Target, glyoxalase: MPQITQLGRVMVPVRDQDEAIAFYTEKLGFSLAADVPFGEGERWVEVAPPGGGAAFALVPPRGDYQPGRMTGIALDSTDPRADHAELKQHGVDVDDELMGGDGTVPLMFFLRDHDANQLMLVQAQS

Starting nanobody, numbered sequentially along its chain: QVQLVESGGGLVQAGGSLRLSCAASGRTSSINKRGWFRQAPGKEREFVAVVRLLTGSTDYAHSVKGRFTISRDNAKNTVYLQMNSLKPEDTAVYYCAVLAFGRGSGAQLYWGQGTQVTVSS

The predicted pose of the binder on its target:
């Protein structure tokens, strides 16, 4: 049996780590969990979502690992409609309309970070 | 937590060689990078060399590239810094460092106590 204990990090490719830190902390309410220089011009950067879970490791692009794609990451929210309005008001790239919320699927929408990485925001328990 | 024990420092004439060692113990399975930094008198601590444990790739500060080599012995949880063609400018306290994933979110940087390297002209 493998010794896996948790999902610790998800890699998110970003072109500029300082701009990424600003987006995730200022727009999405994440906290800066690590910013460690270790290498020639190299930094290890992590941002943590509210409420815990896996951190996002904000990594430079490499080869085919480029920003601007669907990440497959879903962020839980107690109020996606309020979040959609707030993010849109602050200039975040969000879909025009929310999906779901009809009792069969949760209310949700897609958003893009500053490098066009696509994330989903999904109704969870209120 | 990770404990780091350095050895191999000392006094050497310019042009000579030294080999530093850094043994790691404790929660070593969470280590992502291992490397060396140095701090000369009156200066800030600066990066010297790194080995990335998953890939084995290495990198060096420009000032030591070609003269210093980082290597590892995974069975002993030890990294080495082979320092050749030493110059008086290499005189510093050399610190072993590891970047390790901590509990929950956040990577953490751990330091050894440092070992003095003095290069006489």
């Amino acid at each position: 049996m493998p010794q896996i204990t948790q999902l610790g990090r998800v890699m998110v490719p970003v072109r500029d780590q300082d701009e990424a830190i600003a987006f995730y902390t200022e727009k999405l309410g994440f906290s800066l969990a690590a910013d460690v220089p270790f290498g020639e011009g190299e930094r290890w950067v992590e941002v943590a979502p509210p409420g815990g879970g896996a951190a996002f490791a904000l990594v430079p692009p490499r080869g085919d690992y480029q920003p601007g794609r669907m990440t497959g990451i879903a962020l839980d929210s107690t109020d996606p409609r309020a979040d959609h309005a707030e993010l849109k008001q602050h200039g975040v790239d969000v879909d025009d309309e929310l999906m779901g919320g009809d009792g069969t699927v949760p209310l949700m929408f897609f958003l893009r970070d500053h490098d066009a990485n696509q994330l989903m925001l999904v109704q969870a328990q209120s | 937590q990770v404990q780091l024990v350095e050895s191999g420092g000392g006094l050497v004439q310019a042009g000579g060689s030294l080999r530093l060692s850094c043994a790691a113990s404790g929660r070593t399975s969470s280590i992502n990078k291992r490397g060396w930094f140095r701090q000369a008198p009156g200066k800030e601590r600066e990066f010297v060399a790194v080995v990335r444990l998953l890939t084995g790739s290495t990198d060096y500060a420009h000032s030591v590239k070609g003269r210093f080599t980082i290597s590892r012995d995974n069975a002993k949880n030890t990294v080495y810094l082979q320092m050749n063609s030493l110059k008086p400018e290499d005189t510093a306290v050399y610190y072993c460092a590891v970047l390790a994933f901590g509990r929950g979110s956040g990577a953490q940087l751990y330091w050894g106590q440092g070992t003095q390297v003095t290069v006489s002209s």

All structures and binding outcomes here are computed predictions, not measurements.

## Mutant 1

Problem: Does K33->N + S105->Q make the nanobody a less effective binder in the model?

Solution: Yes, less effective, with no reliable placement on the target. Binder K33 originally touches target F38, hydrogen-bonds to its backbone and forms a salt bridge with target E42, while binder S105 only grazes the surface. Losing the charge may contribute. The starting design remains the baseline.

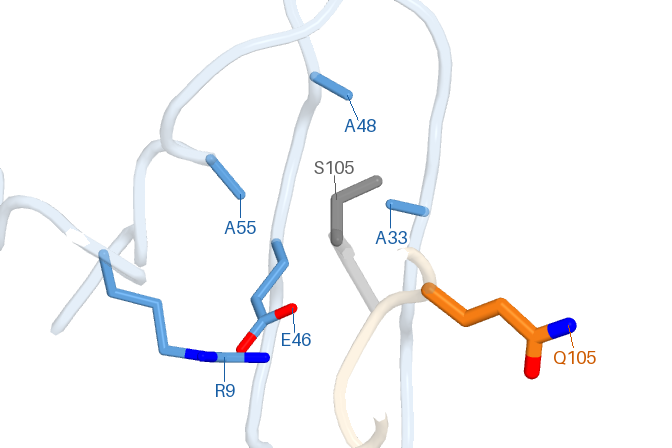
S105->Q beside target R9, A33 and E46, with the old side chain gray, the new orange and target residues blue. In every panel, a dashed line is a polar contact in that particular model; the discussion ignores those that don't recur across predictions.

## Mutant 2

Problem: True or false: V50->Y + F101->L + G102->P is predicted to bind less tightly than the baseline.

Solution: False; predicted binding is tighter, and this becomes the baseline. In CDR2, Y50 keeps valine's contact with target F38, reaches G39 and hydrogen-bonds to E42. In CDR3, L101 still meets target W44, L101 and P102 form backbone hydrogen bonds to target R9, and R103 gains a hydrogen bond to target Q6. Tyrosine's reach and proline's stiffness may both help.

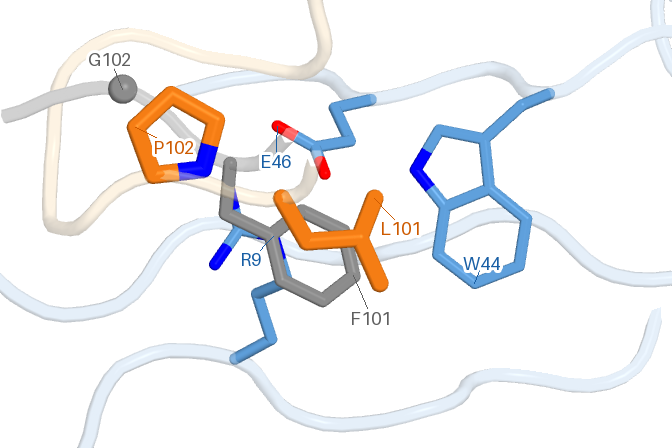
F101->L + G102->P beside target R9, W44 and E46.

## Mutant 3

Problem: What's the verdict on Y50->V + L101->G + G106->R?

Solution: Unfavourable, with far weaker predicted binding and no dependable pose. Valine cannot supply tyrosine's hydrogen bond to target E42, glycine has no side chain for target W44, and arginine may be repelled by target R9. The baseline stands.

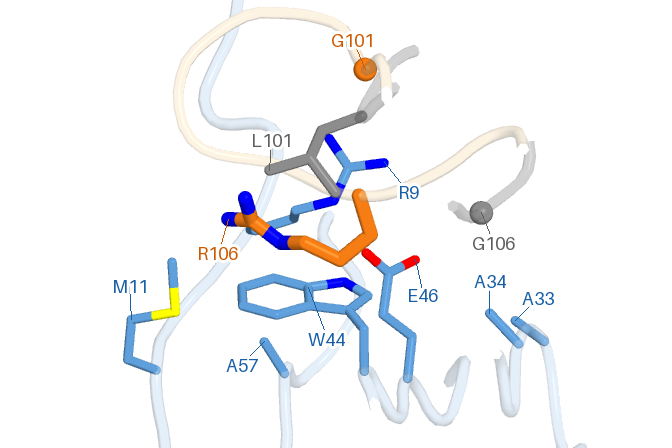
L101->G + G106->R overlaid on the baseline pose, near target R9, W44 and E46.

## Mutant 4

Problem: K33->V + R52->N + A97->I would impair modelled recognition of the target. True?

Solution: True, severely, and the model finds no convincing fit. The edits remove both binder charges paired with target E42 and enlarge a small residue lying against target F38. Lost attraction and crowding are both plausible causes. No edit is kept.

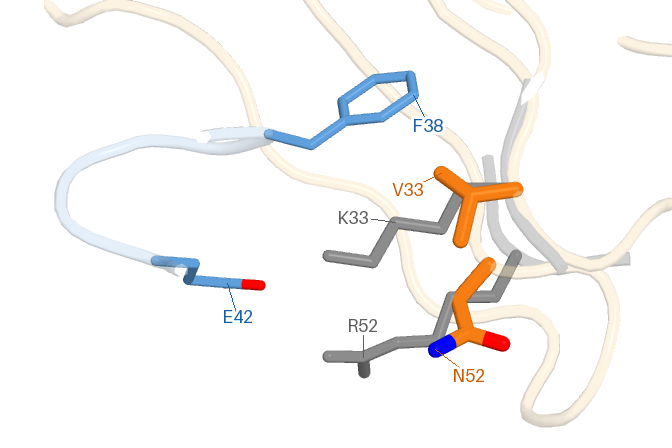
K33->V + R52->N overlaid on the baseline pose, near target F38 and E42.

## Mutant 5

Problem: Is K33->L + G35->T bad news for predicted binding?

Solution: Yes, predicted binding suffers greatly, and the pose becomes uncertain. Leucine cannot reproduce lysine's polar contacts with target E42 and the F38 backbone. Threonine adds bulk where binder G35 skims target F38, perhaps crowding it. The baseline stays.

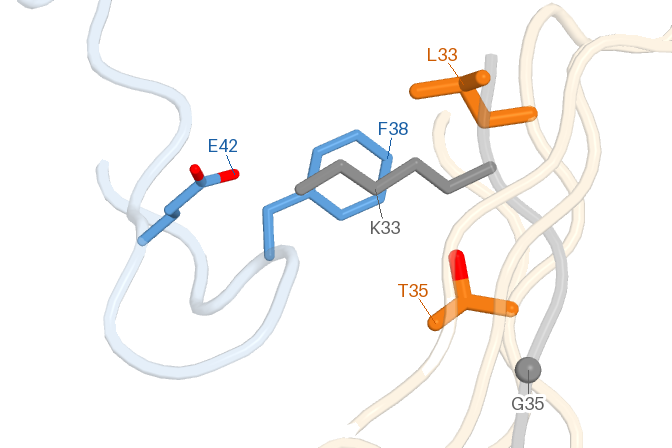
K33->L + G35->T beside target F38 and E42.

## Mutant 6

Problem: Is G35->K + L99->F expected to bind better or worse than the baseline?

Solution: Far worse in the prediction, which yields no trustworthy complex. Binder L99 nestles against target V36, F38 and W44, and binder G35 lies near that same F38. A larger ring or a long charged chain probably fits this hydrophobic patch poorly. Both edits are dropped.

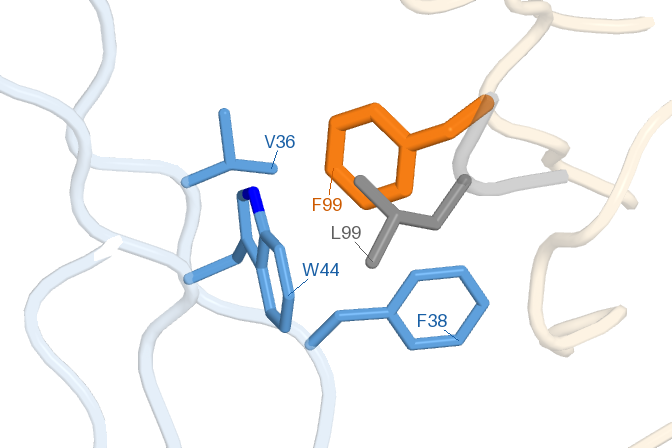
L99->F overlaid on the baseline pose, near target V36, F38 and W44.

## Mutant 7

Problem: Does D59->G + L101->Y + L109->F make the modelled binder less effective?

Solution: Yes, it is predicted to be much less effective, with its placement unresolved. Binder L101 rests on target W44, and binder L109 on target V36 and F38. Bulk at 101 is an incomplete explanation, since the starting design accommodates phenylalanine there. Any relief from removing binder D59 near the like-charged target E42 is insufficient. The baseline holds.

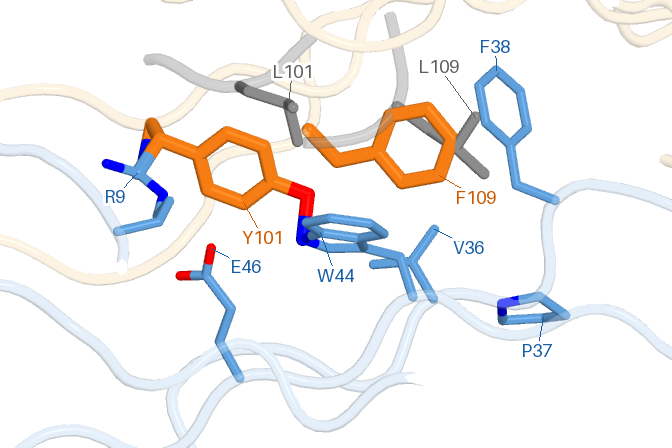
L101->Y + L109->F beside target R9, V36, F38 and W44.

## Mutant 8

Problem: True or false: G35->S + A107->V + L109->F loosens predicted binding.

Solution: True, by a large computed margin, and no credible pose emerges. Binder A107 touches target W44 and bonds through its backbone to target E46, while binder G35 and L109 border target F38. All three grow, suggesting crowding without identifying a culprit. None is kept.

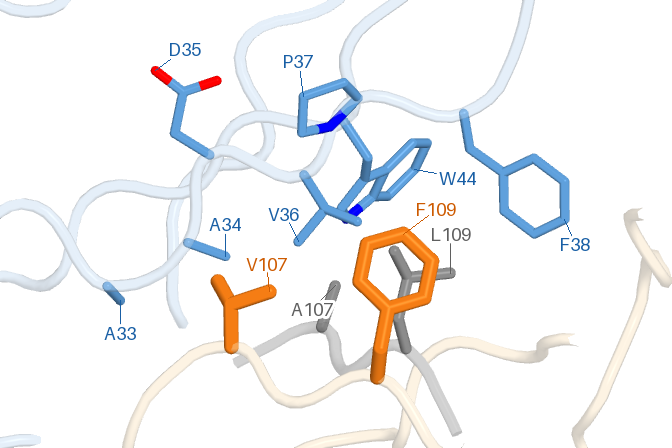
A107->V + L109->F overlaid on the baseline pose, near target V36, F38 and W44.

## Mutant 9

Problem: What's the verdict on Y50->F + R103->K + G106->S?

Solution: Neutral. Predicted binding is about the same, so the baseline stays. Binder F50 preserves the ring contacts but loses the hydrogen bond to target E42, and K103 lets go of target Q6. Binder S106 gains a hydrogen bond to the backbone of target A33, possibly offsetting these losses.

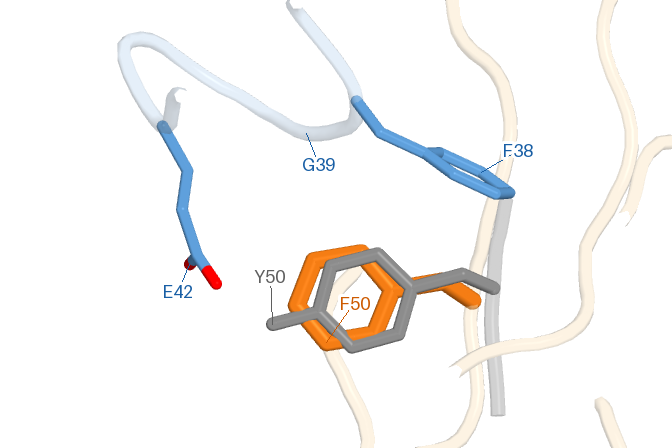
Y50->F beside target F38, G39 and E42.

## Mutant 10

Problem: A97->P + P102->I + L109->Y would impair modelled recognition. True?

Solution: True; predicted recognition falls sharply, leaving no clear binding arrangement. Binder A97 and L109 both contact target F38, and the P102 backbone bonds to target R9. Changing the prolines may reshape CDR3, and tyrosine may be too large at 109. The baseline is unchanged.

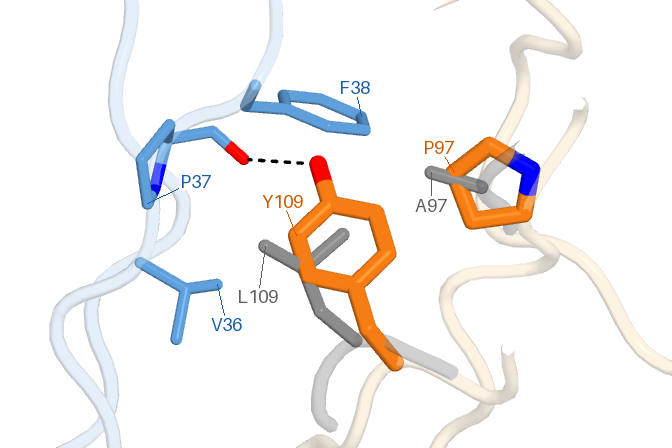
A97->P + L109->Y beside target V36, P37 and F38.

## Mutant 11

Problem: Is D59->N + R103->P bad news for predicted binding?

Solution: No, good news: predicted binding rises, and both edits enter the baseline. Binder D59 holds a negative charge near target E42, whereas neutral N59 hydrogen-bonds to E42 and the target E40 backbone. This plausibly outweighs the losses, which include binder R103's hydrogen bond to target Q6 and binder R52's salt bridge to E42.

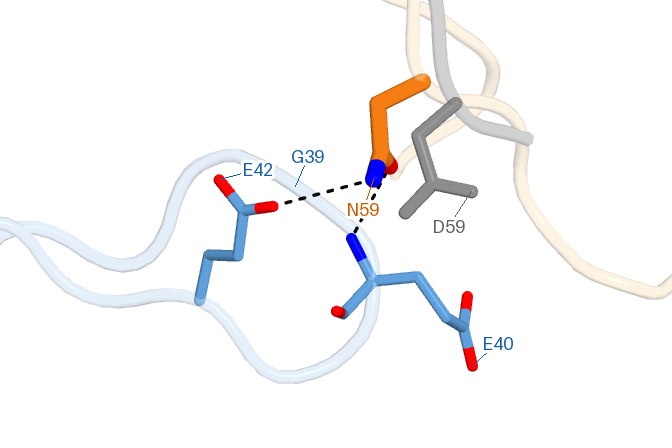
D59->N beside target G39, E40 and E42.

## Mutant 12

Problem: Is K33->R + G104->P + G106->P expected to bind better or worse than the baseline?

Solution: Far worse, according to the model, which cannot place it reliably. In the baseline, binder K33 engages target F38 and E42, G104 brushes target R9, and the G106 backbone bonds to target E46. Arginine may alter the first contacts, or two more prolines may overconstrain CDR3. The baseline stands.

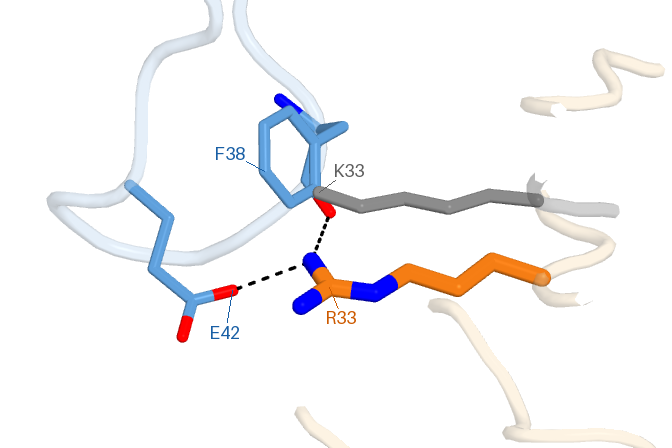
K33->R beside target F38 and E42.

## Mutant 13

Problem: Does K33->R + R34->M + G106->P make the modelled binder less effective?

Solution: No, it is predicted to be more effective and becomes the baseline. Binder R33 keeps contact with target F38 without lysine's polar bonds, and M34, like the arginine before it, hardly reaches the target. Binder P106 trades a backbone bond to target E46 for packing against target A33. Binder H62 and L101 gain backbone bonds to target E40 and R9, respectively. The two edits shared with mutant 12 are therefore acceptable in a suitable context.

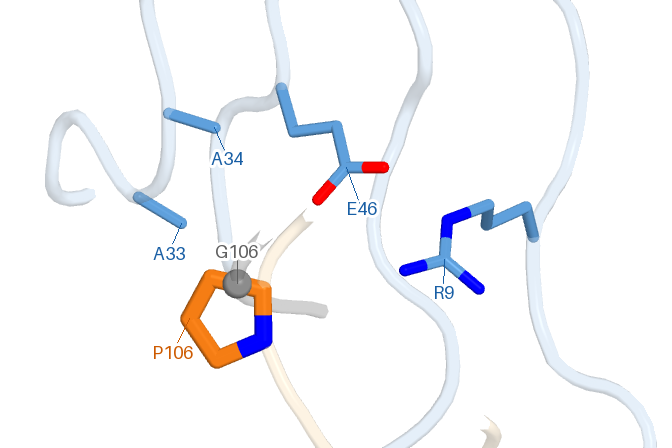
G106->P beside target R9, A33, A34 and E46.

## Mutant 14

Problem: True or false: A100->S + G104->P + Q108->E loosens predicted binding.

Solution: False; computed binding is roughly equal, and the baseline stays. Binder positions 100 and 108 make no lasting contact before or after, and 104 still only brushes target Q6. Prolines at 104 and 106 coexist here, so that pairing alone cannot explain mutant 12, and the contacts leave the difference unexplained.

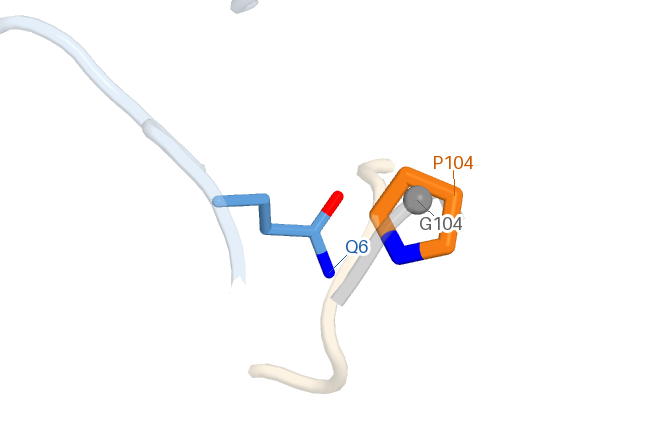
G104->P beside target Q6.

## Mutant 15

Problem: What's the verdict on Y50->F + N59->Q + P102->A?

Solution: Unfavourable, with weaker predicted binding, so the baseline holds. Binder F50 loses target E42, although Q59 gains contacts with target G39 and E40, and A102 keeps the backbone bond to target R9. Since mutant 9 tolerates F50, the missing hydroxyl is unlikely to be the whole cause; a more flexible CDR3 may contribute.

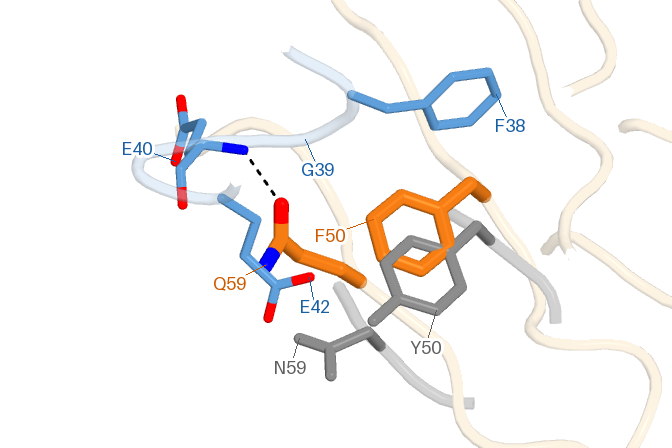
Y50->F + N59->Q beside target F38, G39, E40 and E42.

## What the predictions favour

Mutant 13 is the best design, with far better predicted binding than the start and a moderately confident interface: QVQLVESGGGLVQAGGSLRLSCAASGRTSSINRMGWFRQAPGKEREFVAYVRLLTGSTNYAHSVKGRFTISRDNAKNTVYLQMNSLKPEDTAVYYCAVLALPPGSPAQLYWGQGTQVTVSS

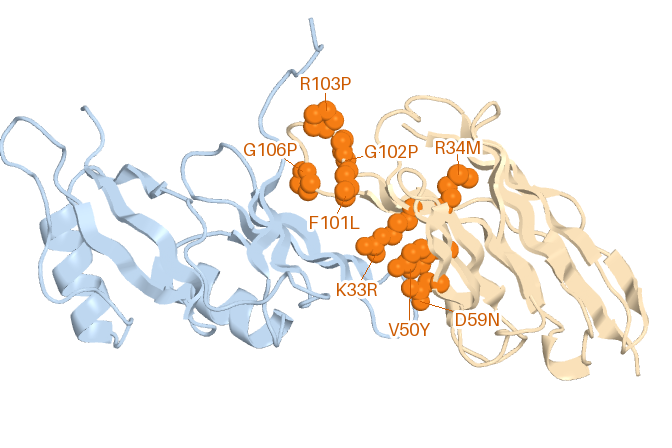
The final complex, with the target pale blue, the binder pale orange and side chains differing from the start as orange spheres.

The predictions favour a snug hydrophobic fit around target V36, F38 and W44. The binder supplies it with F37, leucines at 99, 101 and 109, and small residues at 35, 97 and 107. Along the target's F38 to E42 loop, they favour aromatic binder residues at 47 and 50, with tyrosine at 50 adding a hydrogen bond, lysine or arginine at 33, and asparagine over aspartate at 59. In CDR3, they favour backbone hydrogen bonds to target R9 and E46, possibly steadied by binder prolines at 102, 103 and 106.

They argue against neutral replacements at binder position 33 and larger side chains at 35, 97, 99, 107 or 109. Every mutant combines edits, so these preferences are inferred from patterns, with no single edit tested alone.